Designing a minibinder against 6-O-methylguanine DNA methyltransferase

The target was a bacterial protein annotated as a 6-O-methylguanine DNA methyltransferase, DNA binding domain protein, and the sequence used may represent a single domain. Its site combined helical surface with neighboring loops, offering nonpolar side chains, charged groups and exposed backbone.

Target sequence: MAVDIASFRKDVYSIVASIPRGRVLSYGQVAWLTGHPTHCRLVGSVLHGAAESDGLPCHRVVNSAGRTVPGWQEQRRLLEAEGITFRPNGCVDMKKWQWKLE

Starting binder, 88 residues: DRVDMDEGELRRLEREVEETFRKFRREMSKHSSAIARADARNGRRARQIAVDALKEYRRQKTRHSAHMFLVFVELFLSLVKETLRQYQ

Backbone model:
Amino acid sequence: MAVDIASFRKDVYSIVASIPRGRVLSYGQVAWLTGHPTHCRLVGSVLHGAAESDGLPCHRVVNSAGRTVPGWQEQRRLLEAEGITFRPNGCVDMKKWQWKLE
Amino acid sequence: DRVDMDEGELRRLEREVEETFRKFRREMSKHSSAIARADARNGRRARQIAVDALKEYRRQKTRHSAHMFLVFVELFLSLVKETLRQYQ
């Protein structure tokens, strides 16, 4: 089934806009929430192109291990400013900070 | 695109949407202060996103549009719960 990219982008933006300060989601969680659980890479692609003028908290999305985007040094600082802690391996402590959705 | 649900599945989904909508309305009224705090911090996106998703479901009546409405209400409720914890 082909994914409607415009609809998918809107859904991803809306999900990410909903992440509260001090919590993170994984790319896989975002994909799953859109109803397209196999499209986690497309989530990353969509968020890479997101405009900061929308105030979208893209820094609150990490991979399933809690790894931040390579080369985006500000992401860790933004997350730490929200009280999020990192493990010694450089990943977000997902056990503590992953948003547990009901 | 097309709804591919049988009649029973569609009725169950519509019942779930209606129950979720009643819960959403109740929680919006009940937690107005927490919603205002969340709106100030993150904007009003979560509540309005859920409202818009319901409108889209009513227009389309598709499995996907229903799914997104249920998702956005759940995210809204989780945001309210998280906000209450943070500012207790």

All structures and binding outcomes described here were computed by a predictive model, and none was measured.

The starting binder met the site with its second and third helices. On helix 3, Met68, Val71, Phe72 and Leu75 covered a patch that included target Ile15, Leu33, Trp99 and Leu101, while Glu82 formed a salt bridge with target Arg23. On helix 2, Arg45 and Ile49 rested on target Ala17 and Ser14, respectively. Each mutant was made by substituting binder residues in the best design so far, called the baseline.

Mutant 1. Histidine 67 to isoleucine, serine 78 to asparagine and glutamate 82 to tyrosine — predicted call: far worse. In the baseline, His67 hydrogen-bonded to the backbone of target Leu33, Ser78 touched target Trp99, and Glu82 paired with target Arg23. The mutant could not be placed reliably on the target. Losing the charge pair may have contributed, but the three effects were inseparable. The starting design remained the baseline.

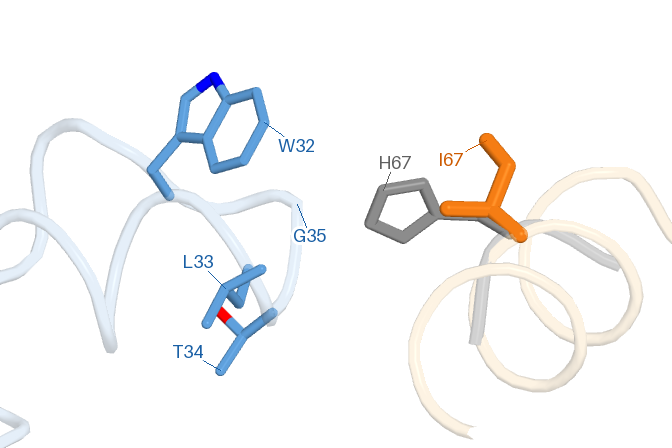
Histidine 67 to isoleucine, overlaid on the baseline pose, with the old side chain gray, the new one orange and target Trp32, Leu33, Thr34 and Gly35 blue. In every panel, a dashed line is a polar contact in that particular model; the discussion ignores those that don't recur across predictions.

Mutant 2. This mutant combined asparagine 42 to glutamine, histidine 67 to phenylalanine and phenylalanine 72 to leucine. Predicted call: enhanced binding. Asn42 had only grazed a target loop, whereas the longer Gln42 hydrogen-bonded to the backbone of target Ile19 and Arg21 and lay against Pro20 between them. Phe67 traded histidine's hydrogen bond for packing across target Leu33, Thr34 and Gly35. Leu72 kept the contacts with target Ser14 and Ile15, and binder Met68 now reached that isoleucine too. Any of these could have helped, and all three substitutions entered the baseline.

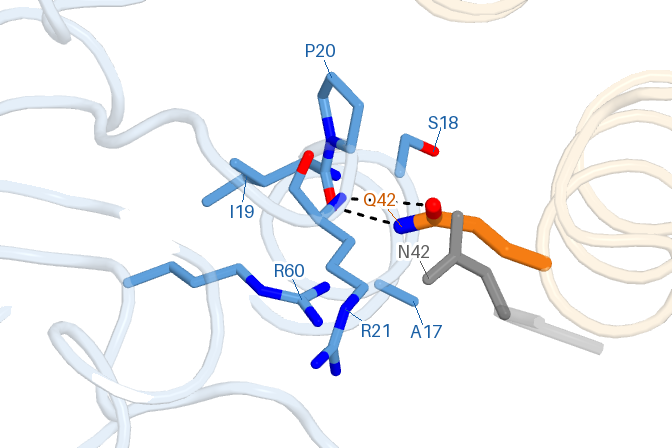
Asparagine 42 to glutamine beside target Ile19, Pro20 and Arg21.

Mutant 3. Predicted affinity after aspartate 1 to arginine, glutamine 42 to leucine and methionine 68 to tryptophan: greatly reduced. No dependable complex emerged. Asp1 had made no lasting contact, and leucine could not supply the side-chain hydrogen bonds of Gln42. Flexible Met68 had fitted among target Asp11, Ile15 and Thr34, where a rigid indole may have been too large. The baseline stood.

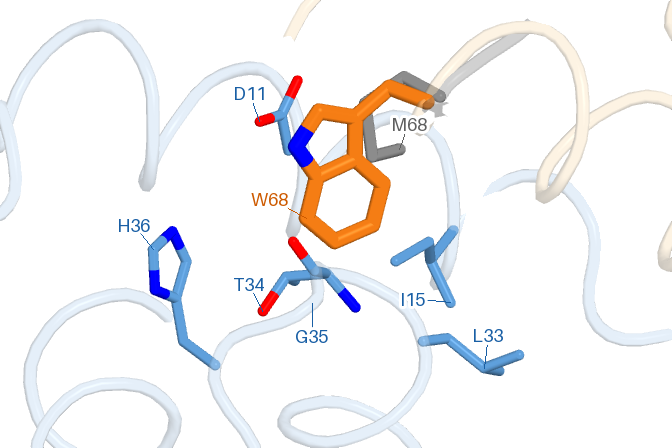
Methionine 68 to tryptophan, overlaid on the baseline pose near target Asp11, Ile15 and Thr34.

Mutant 4. The modelled effect of glutamine 42 to tryptophan, arginine 45 to phenylalanine and glutamate 56 to tryptophan on binding was strongly detrimental. Gln42 and Arg45 had both hydrogen-bonded to target backbone, the latter at Gly55, while Glu56 only brushed target Lys10. Three aromatic rings may have suited this polar surface poorly, though no trustworthy pose showed how. None was kept.

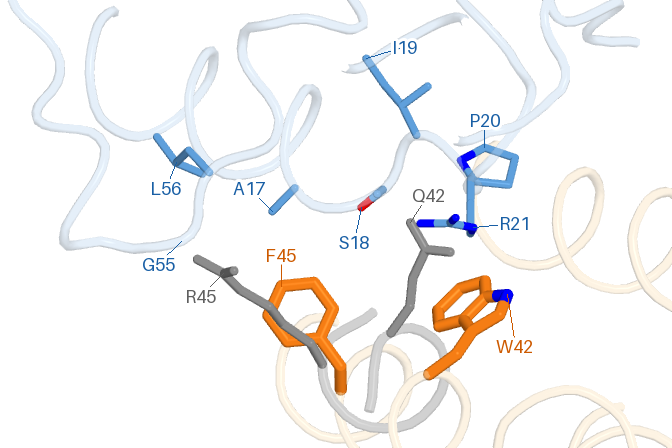
Glutamine 42 to tryptophan and arginine 45 to phenylalanine, overlaid on the baseline pose near target Ala17, Ile19 and Gly55.

Mutant 5. Phenylalanine 21 to alanine, glutamate 74 to glutamine and leucine 79 to phenylalanine — predicted call: better. Binder position 21, on helix 1, had no stable target contact either way. Gln74 just reached target Glu102, and Phe79 sat on target Pro20 as leucine had. Less charge repulsion or favorable packing of a ring on proline might have helped, but the contacts changed little. This mutant became the baseline.

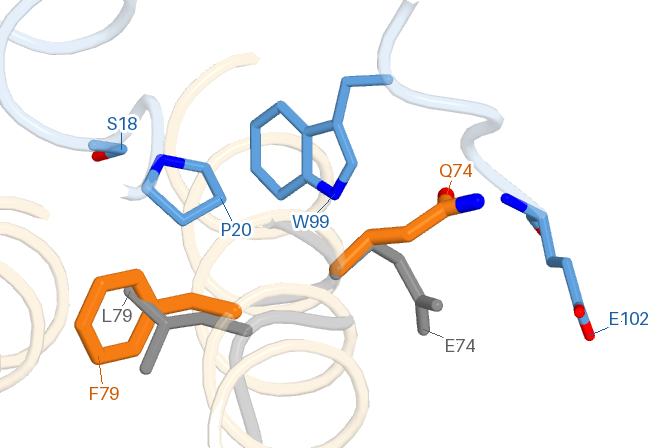
Leucine 79 to phenylalanine and glutamate 74 to glutamine with target Pro20, Trp99 and Glu102.

Mutant 6. Next came glutamine 42 to phenylalanine, valine 71 to phenylalanine and glutamate 82 to valine. Predicted call: sharply reduced binding. The substitutions removed the groups that bonded to target Ile19 and Arg23, and put a large ring where Val71 had met target Leu33. Lost polar contacts and crowding were both plausible, but the binder's placement was uncertain. The baseline was retained.

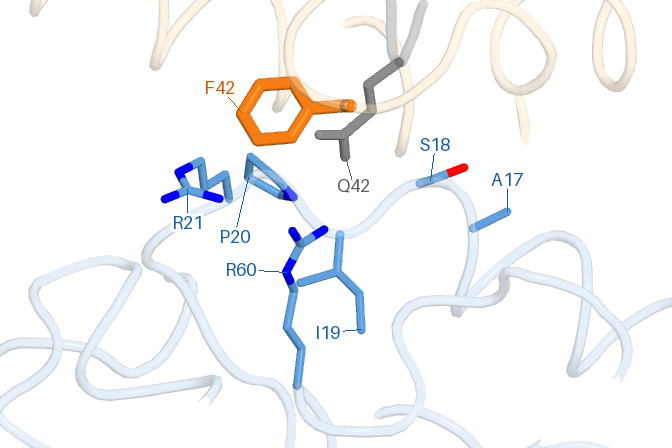
Glutamine 42 to phenylalanine, overlaid on the baseline pose near target Ile19, Pro20 and Arg21.

Mutant 7. Computed affinity after arginine 85 to lysine: reduced. Arg85 had stood near target Arg23, an apparently unfavorable meeting of positive charges. Lys85 made no persistent contact, and neighboring binder Gln86 lost its hydrogen bond to the backbone of target Arg21. Arginine may therefore have helped position this end of the helix despite its charge, and it stayed in the baseline.

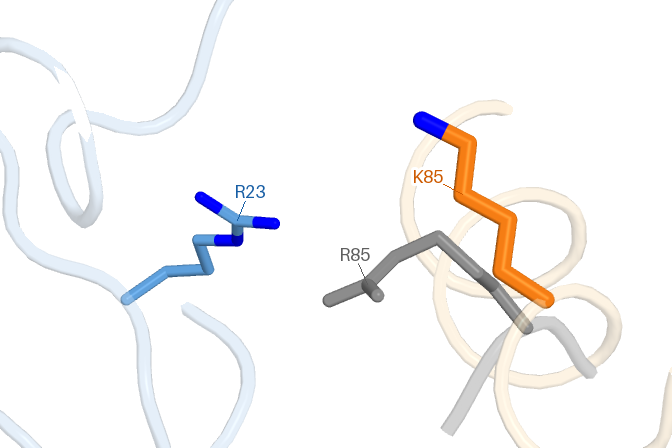
Arginine 85 to lysine with target Arg23.

Mutant 8. The predicted effect of glutamate 56 to tyrosine, leucine 75 to asparagine and phenylalanine 79 to leucine on binding was severely detrimental. Glu56 had been peripheral and Phe79 had covered target Pro20, while Leu75 had nestled among target Ile15, Ser18, Leu33, Trp99 and Leu101. Burying a polar amide in that largely nonpolar patch was probably costly, although there was no reliable pose to inspect. The mutant was dropped.

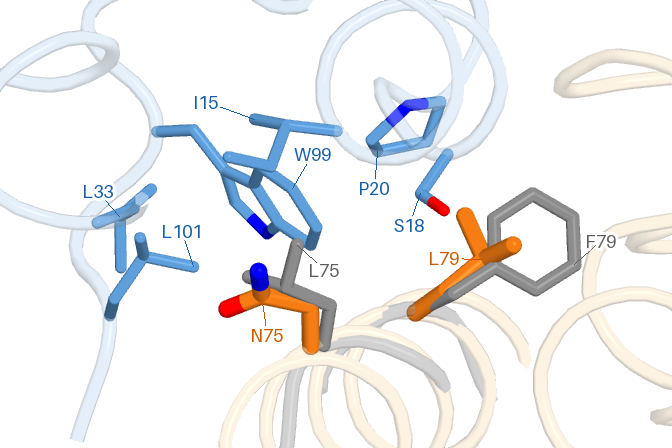
Leucine 75 to asparagine and phenylalanine 79 to leucine, overlaid on the baseline pose near target Ile15, Pro20 and Trp99.

Mutant 9. Glutamine 74 to asparagine, phenylalanine 79 to leucine and arginine 85 to tryptophan — computed call: worse. Leu79 still met target Pro20, as binder Gln42 now did, but neither Asn74 nor Trp85 held a contact. Binder Gln86 again lost its bond to target Arg21, consistent with an indirect role for Arg85, though other substitutions were present. The baseline did not change.

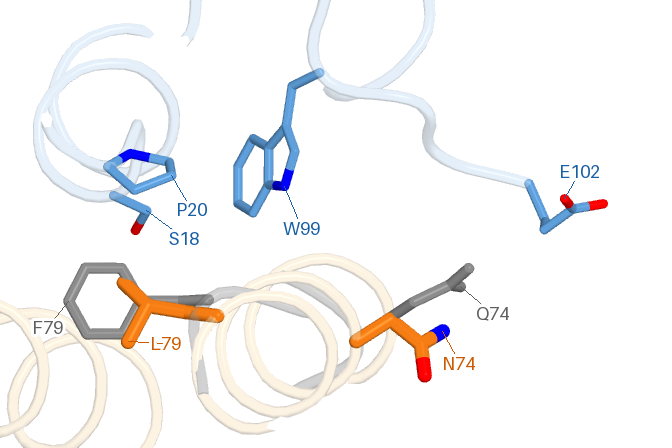
Phenylalanine 79 to leucine and glutamine 74 to asparagine with target Pro20, Trp99 and Glu102.

Mutant 10. This mutant carried glutamine 42 to serine. Predicted call: little change in binding. The short serine gave up the hydrogen bond to the backbone of target Ile19 and found no steady replacement. That bond was apparently dispensable, perhaps because water could satisfy the same groups. The baseline kept Gln42.

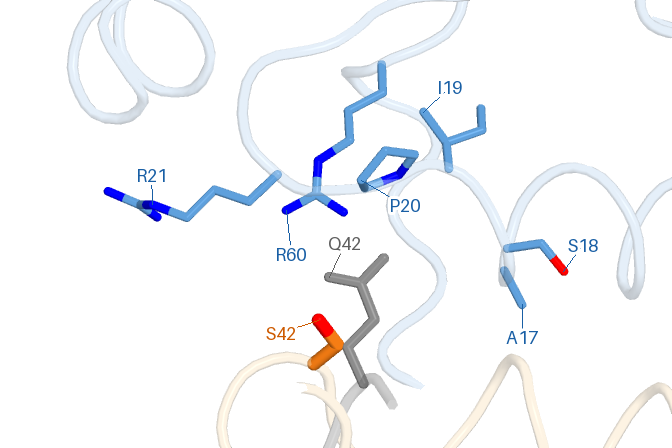
Glutamine 42 to serine beside target Ile19, Pro20 and Arg21.

Mutant 11. Expected affinity after glutamine 42 to methionine, leucine 72 to asparagine and leucine 75 to phenylalanine: much reduced. Both leucines had pressed against target Ile15. Making one polar and enlarging the other may have spoiled their shared fit, but the prediction settled on no credible arrangement. Nothing was carried forward.

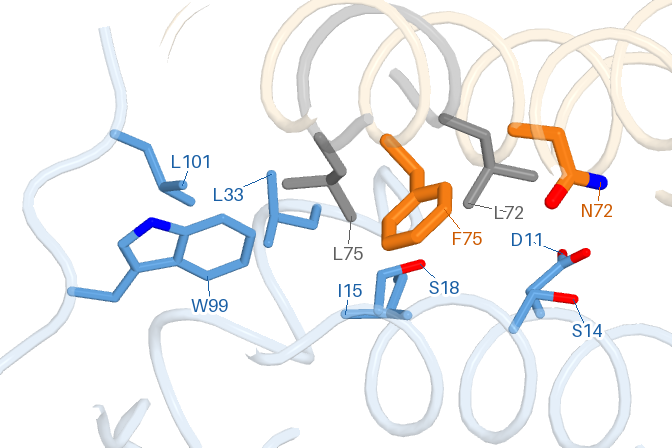
Leucine 75 to phenylalanine and leucine 72 to asparagine, overlaid on the baseline pose near target Ser14, Ile15 and Trp99.

Mutant 12. The modelled effect of phenylalanine 79 to valine on binding was roughly neutral. Val79 leaned on target Trp99 instead of Pro20. Binder Gln42 moved its backbone hydrogen bond from target Ile19 to Arg21 and picked up target Pro20. Binder Ile49 gained contact with target Ala17, while Phe67 lost target Leu33. These exchanges seemed to cancel, and Phe79 stayed.

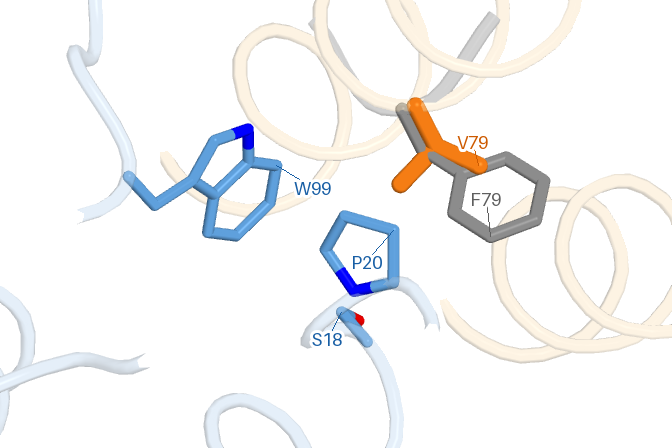
Phenylalanine 79 to valine with target Ser18, Pro20 and Trp99.

Mutant 13. Methionine 68 to leucine, serine 78 to glutamine and phenylalanine 79 to leucine — predicted call: far worse. Leu68 still touched target Asp11 but no longer reached Ile15 or Thr34. Gln78 preserved the contact with target Trp99, while Leu79 came away from target Pro20. Thinner packing at two places offered a likely explanation, and the baseline stood.

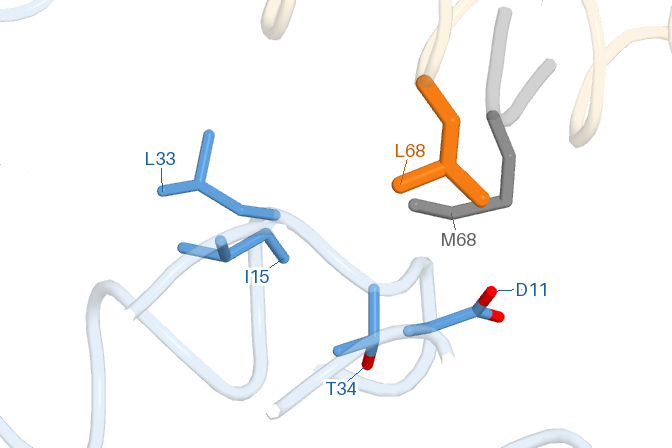
Methionine 68 to leucine with target Asp11, Ile15 and Thr34.

Mutant 14. Here the substitutions were arginine 45 to phenylalanine, phenylalanine 67 to methionine and phenylalanine 79 to arginine. Predicted call: greatly reduced binding. Phe45 scarcely reached target Ala17, and Met67 retained only target Gly35. Binder Gln42 and Leu72 lost target Ile19 and Ile15, respectively. Arg79 stayed on target Pro20 and added hydrogen bonds to the backbone of target Ser18 and Ile19, which apparently did not offset the losses. The mutant was set aside.

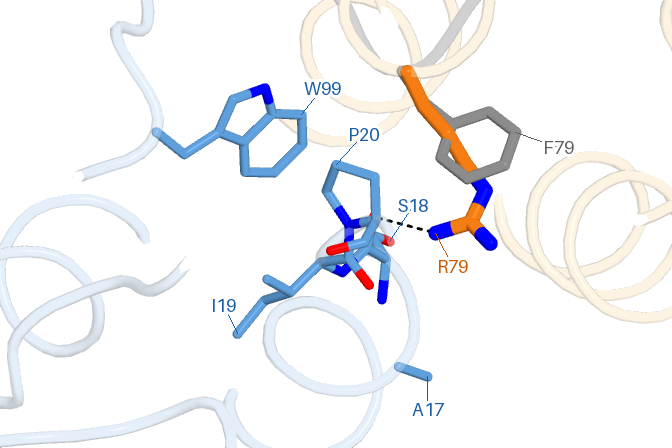
Phenylalanine 79 to arginine with target Ser18, Ile19 and Pro20.

Mutant 15. Predicted affinity after phenylalanine 69 to tyrosine: greatly improved. Neither ring made a sustained target contact, so direct interactions did not explain the gain. Elsewhere, binder Ile35 began to pack against target Arg21, and binder Gln86 gained a further hydrogen bond to it. The added hydroxyl may have altered how the binder's helices sat together. Tyr69 entered the baseline.

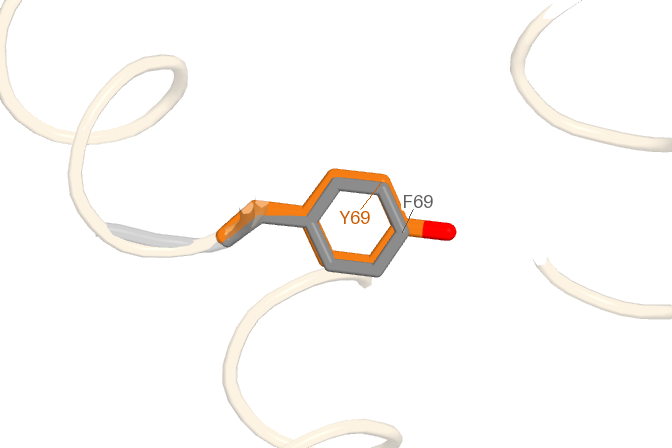
Phenylalanine 69 to tyrosine, with no target residue near enough to draw.

Mutant 16. The computed effect of aspartate 39 to tyrosine, arginine 45 to valine and glutamate 82 to tyrosine on binding was strongly detrimental. Asp39 and Glu82 had formed salt bridges with target Arg21 and Arg23, respectively, and Arg45 had bonded to the backbone of target Asp54. The mutant found no convincing position, plausibly because these polar anchors disappeared together. The baseline was retained.

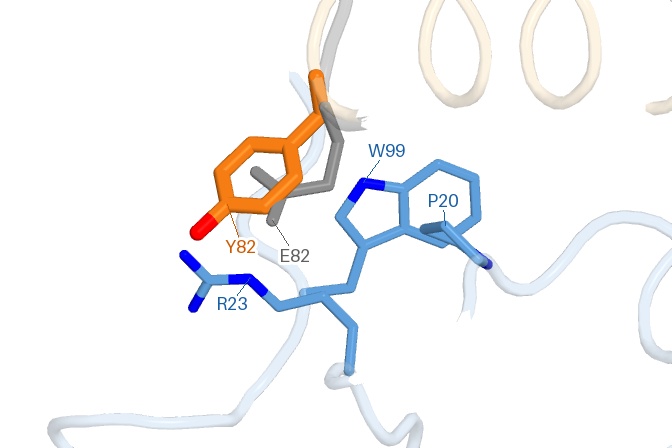
Glutamate 82 to tyrosine, overlaid on the baseline pose near target Pro20, Arg23 and Trp99.

Mutant 17. Leucine 72 to tyrosine, serine 78 to isoleucine and threonine 83 to leucine — predicted call: no clear difference. Tyr72 kept target Ser14 and exchanged packing on target Ile15 for a hydrogen bond to Asp11. Ile78 spanned target Trp99 and Leu101, but binder Leu75 lost the latter. Binder Leu83, Phe79 and Lys81 gained contacts with target Pro20, Trp99 and Glu102, respectively. Gains and losses apparently balanced, and the baseline stayed.

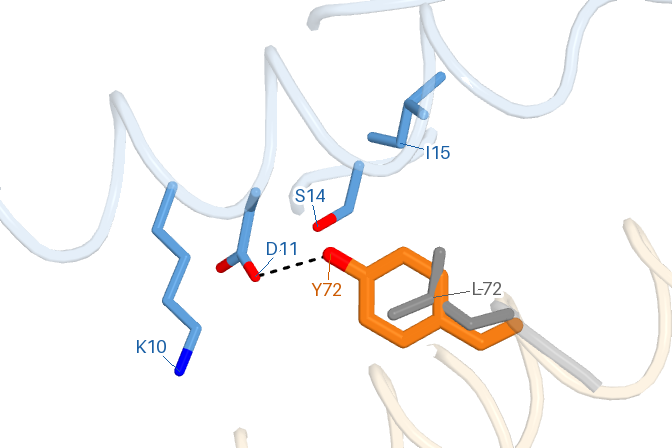
Leucine 72 to tyrosine with target Asp11, Ser14 and Ile15.

Mutant 18. This mutant combined methionine 68 to serine, leucine 75 to isoleucine and arginine 85 to tyrosine. Predicted call: much weaker binding. The binder shifted, with Ser68 meeting target Trp32 in place of methionine's partners and Ile75 holding only target Ile15. Tyr85 had no stable contact, and binder Phe67 lost target Leu33 and Gly35. Reshaping the central side chains probably unseated helix 3, and the mutant was not kept.

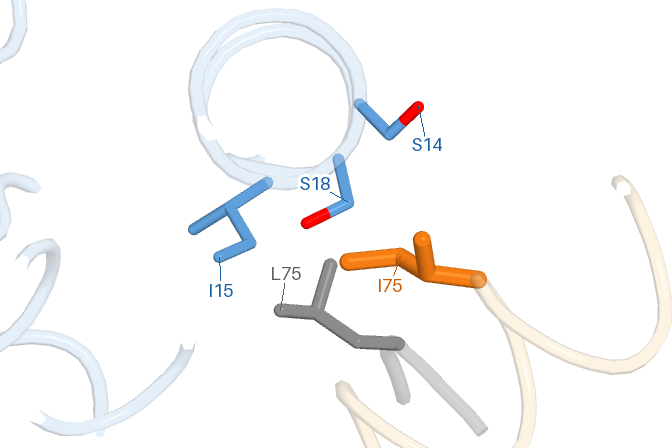
Leucine 75 to isoleucine, with the baseline overlaid on the mutant's pose, near target Ser14, Ile15 and Ser18.

The best design overall was mutant 15, predicted to bind far better than the start. It carried asparagine 42 to glutamine, histidine 67 to phenylalanine, phenylalanine 72 to leucine, phenylalanine 21 to alanine, glutamate 74 to glutamine, leucine 79 to phenylalanine and phenylalanine 69 to tyrosine.

Final sequence: DRVDMDEGELRRLEREVEETARKFRREMSKHSSAIARADARQGRRARQIAVDALKEYRRQKTRHSAFMYLVLVQLFLSFVKETLRQYQ

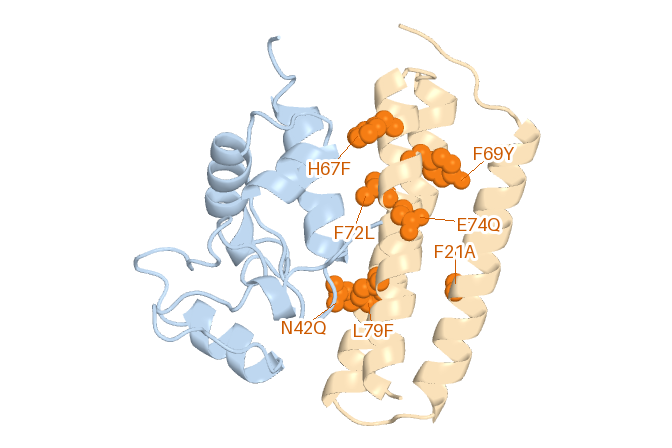
The final complex, with the target pale blue, the binder pale orange and side chains that differ from the start as orange spheres.

The predictions favored a nonpolar face on binder helix 3: Phe67 over target Leu33 to Gly35, Val71 on target Leu33, and flexible Met68 with Leu72 and Leu75 around target Ile15. They also favored acidic side chains at binder positions 39 and 82, facing target Arg21 and Arg23, and arginine at 45 to reach target backbone. These preferences were inferred from grouped substitutions. Single substitutions supported tyrosine over phenylalanine at binder position 69 and arginine over lysine at 85, while 42 tolerated serine and 79 tolerated valine.

The combinations to avoid, on these predictions, were those that replaced binder Met68 or Leu75, even with similar residues, removed Arg45 or Glu82, or put a large nonpolar side chain at 42. The favored binder kept its closely fitted nonpolar center and matched the target's loop arginines with negative charge.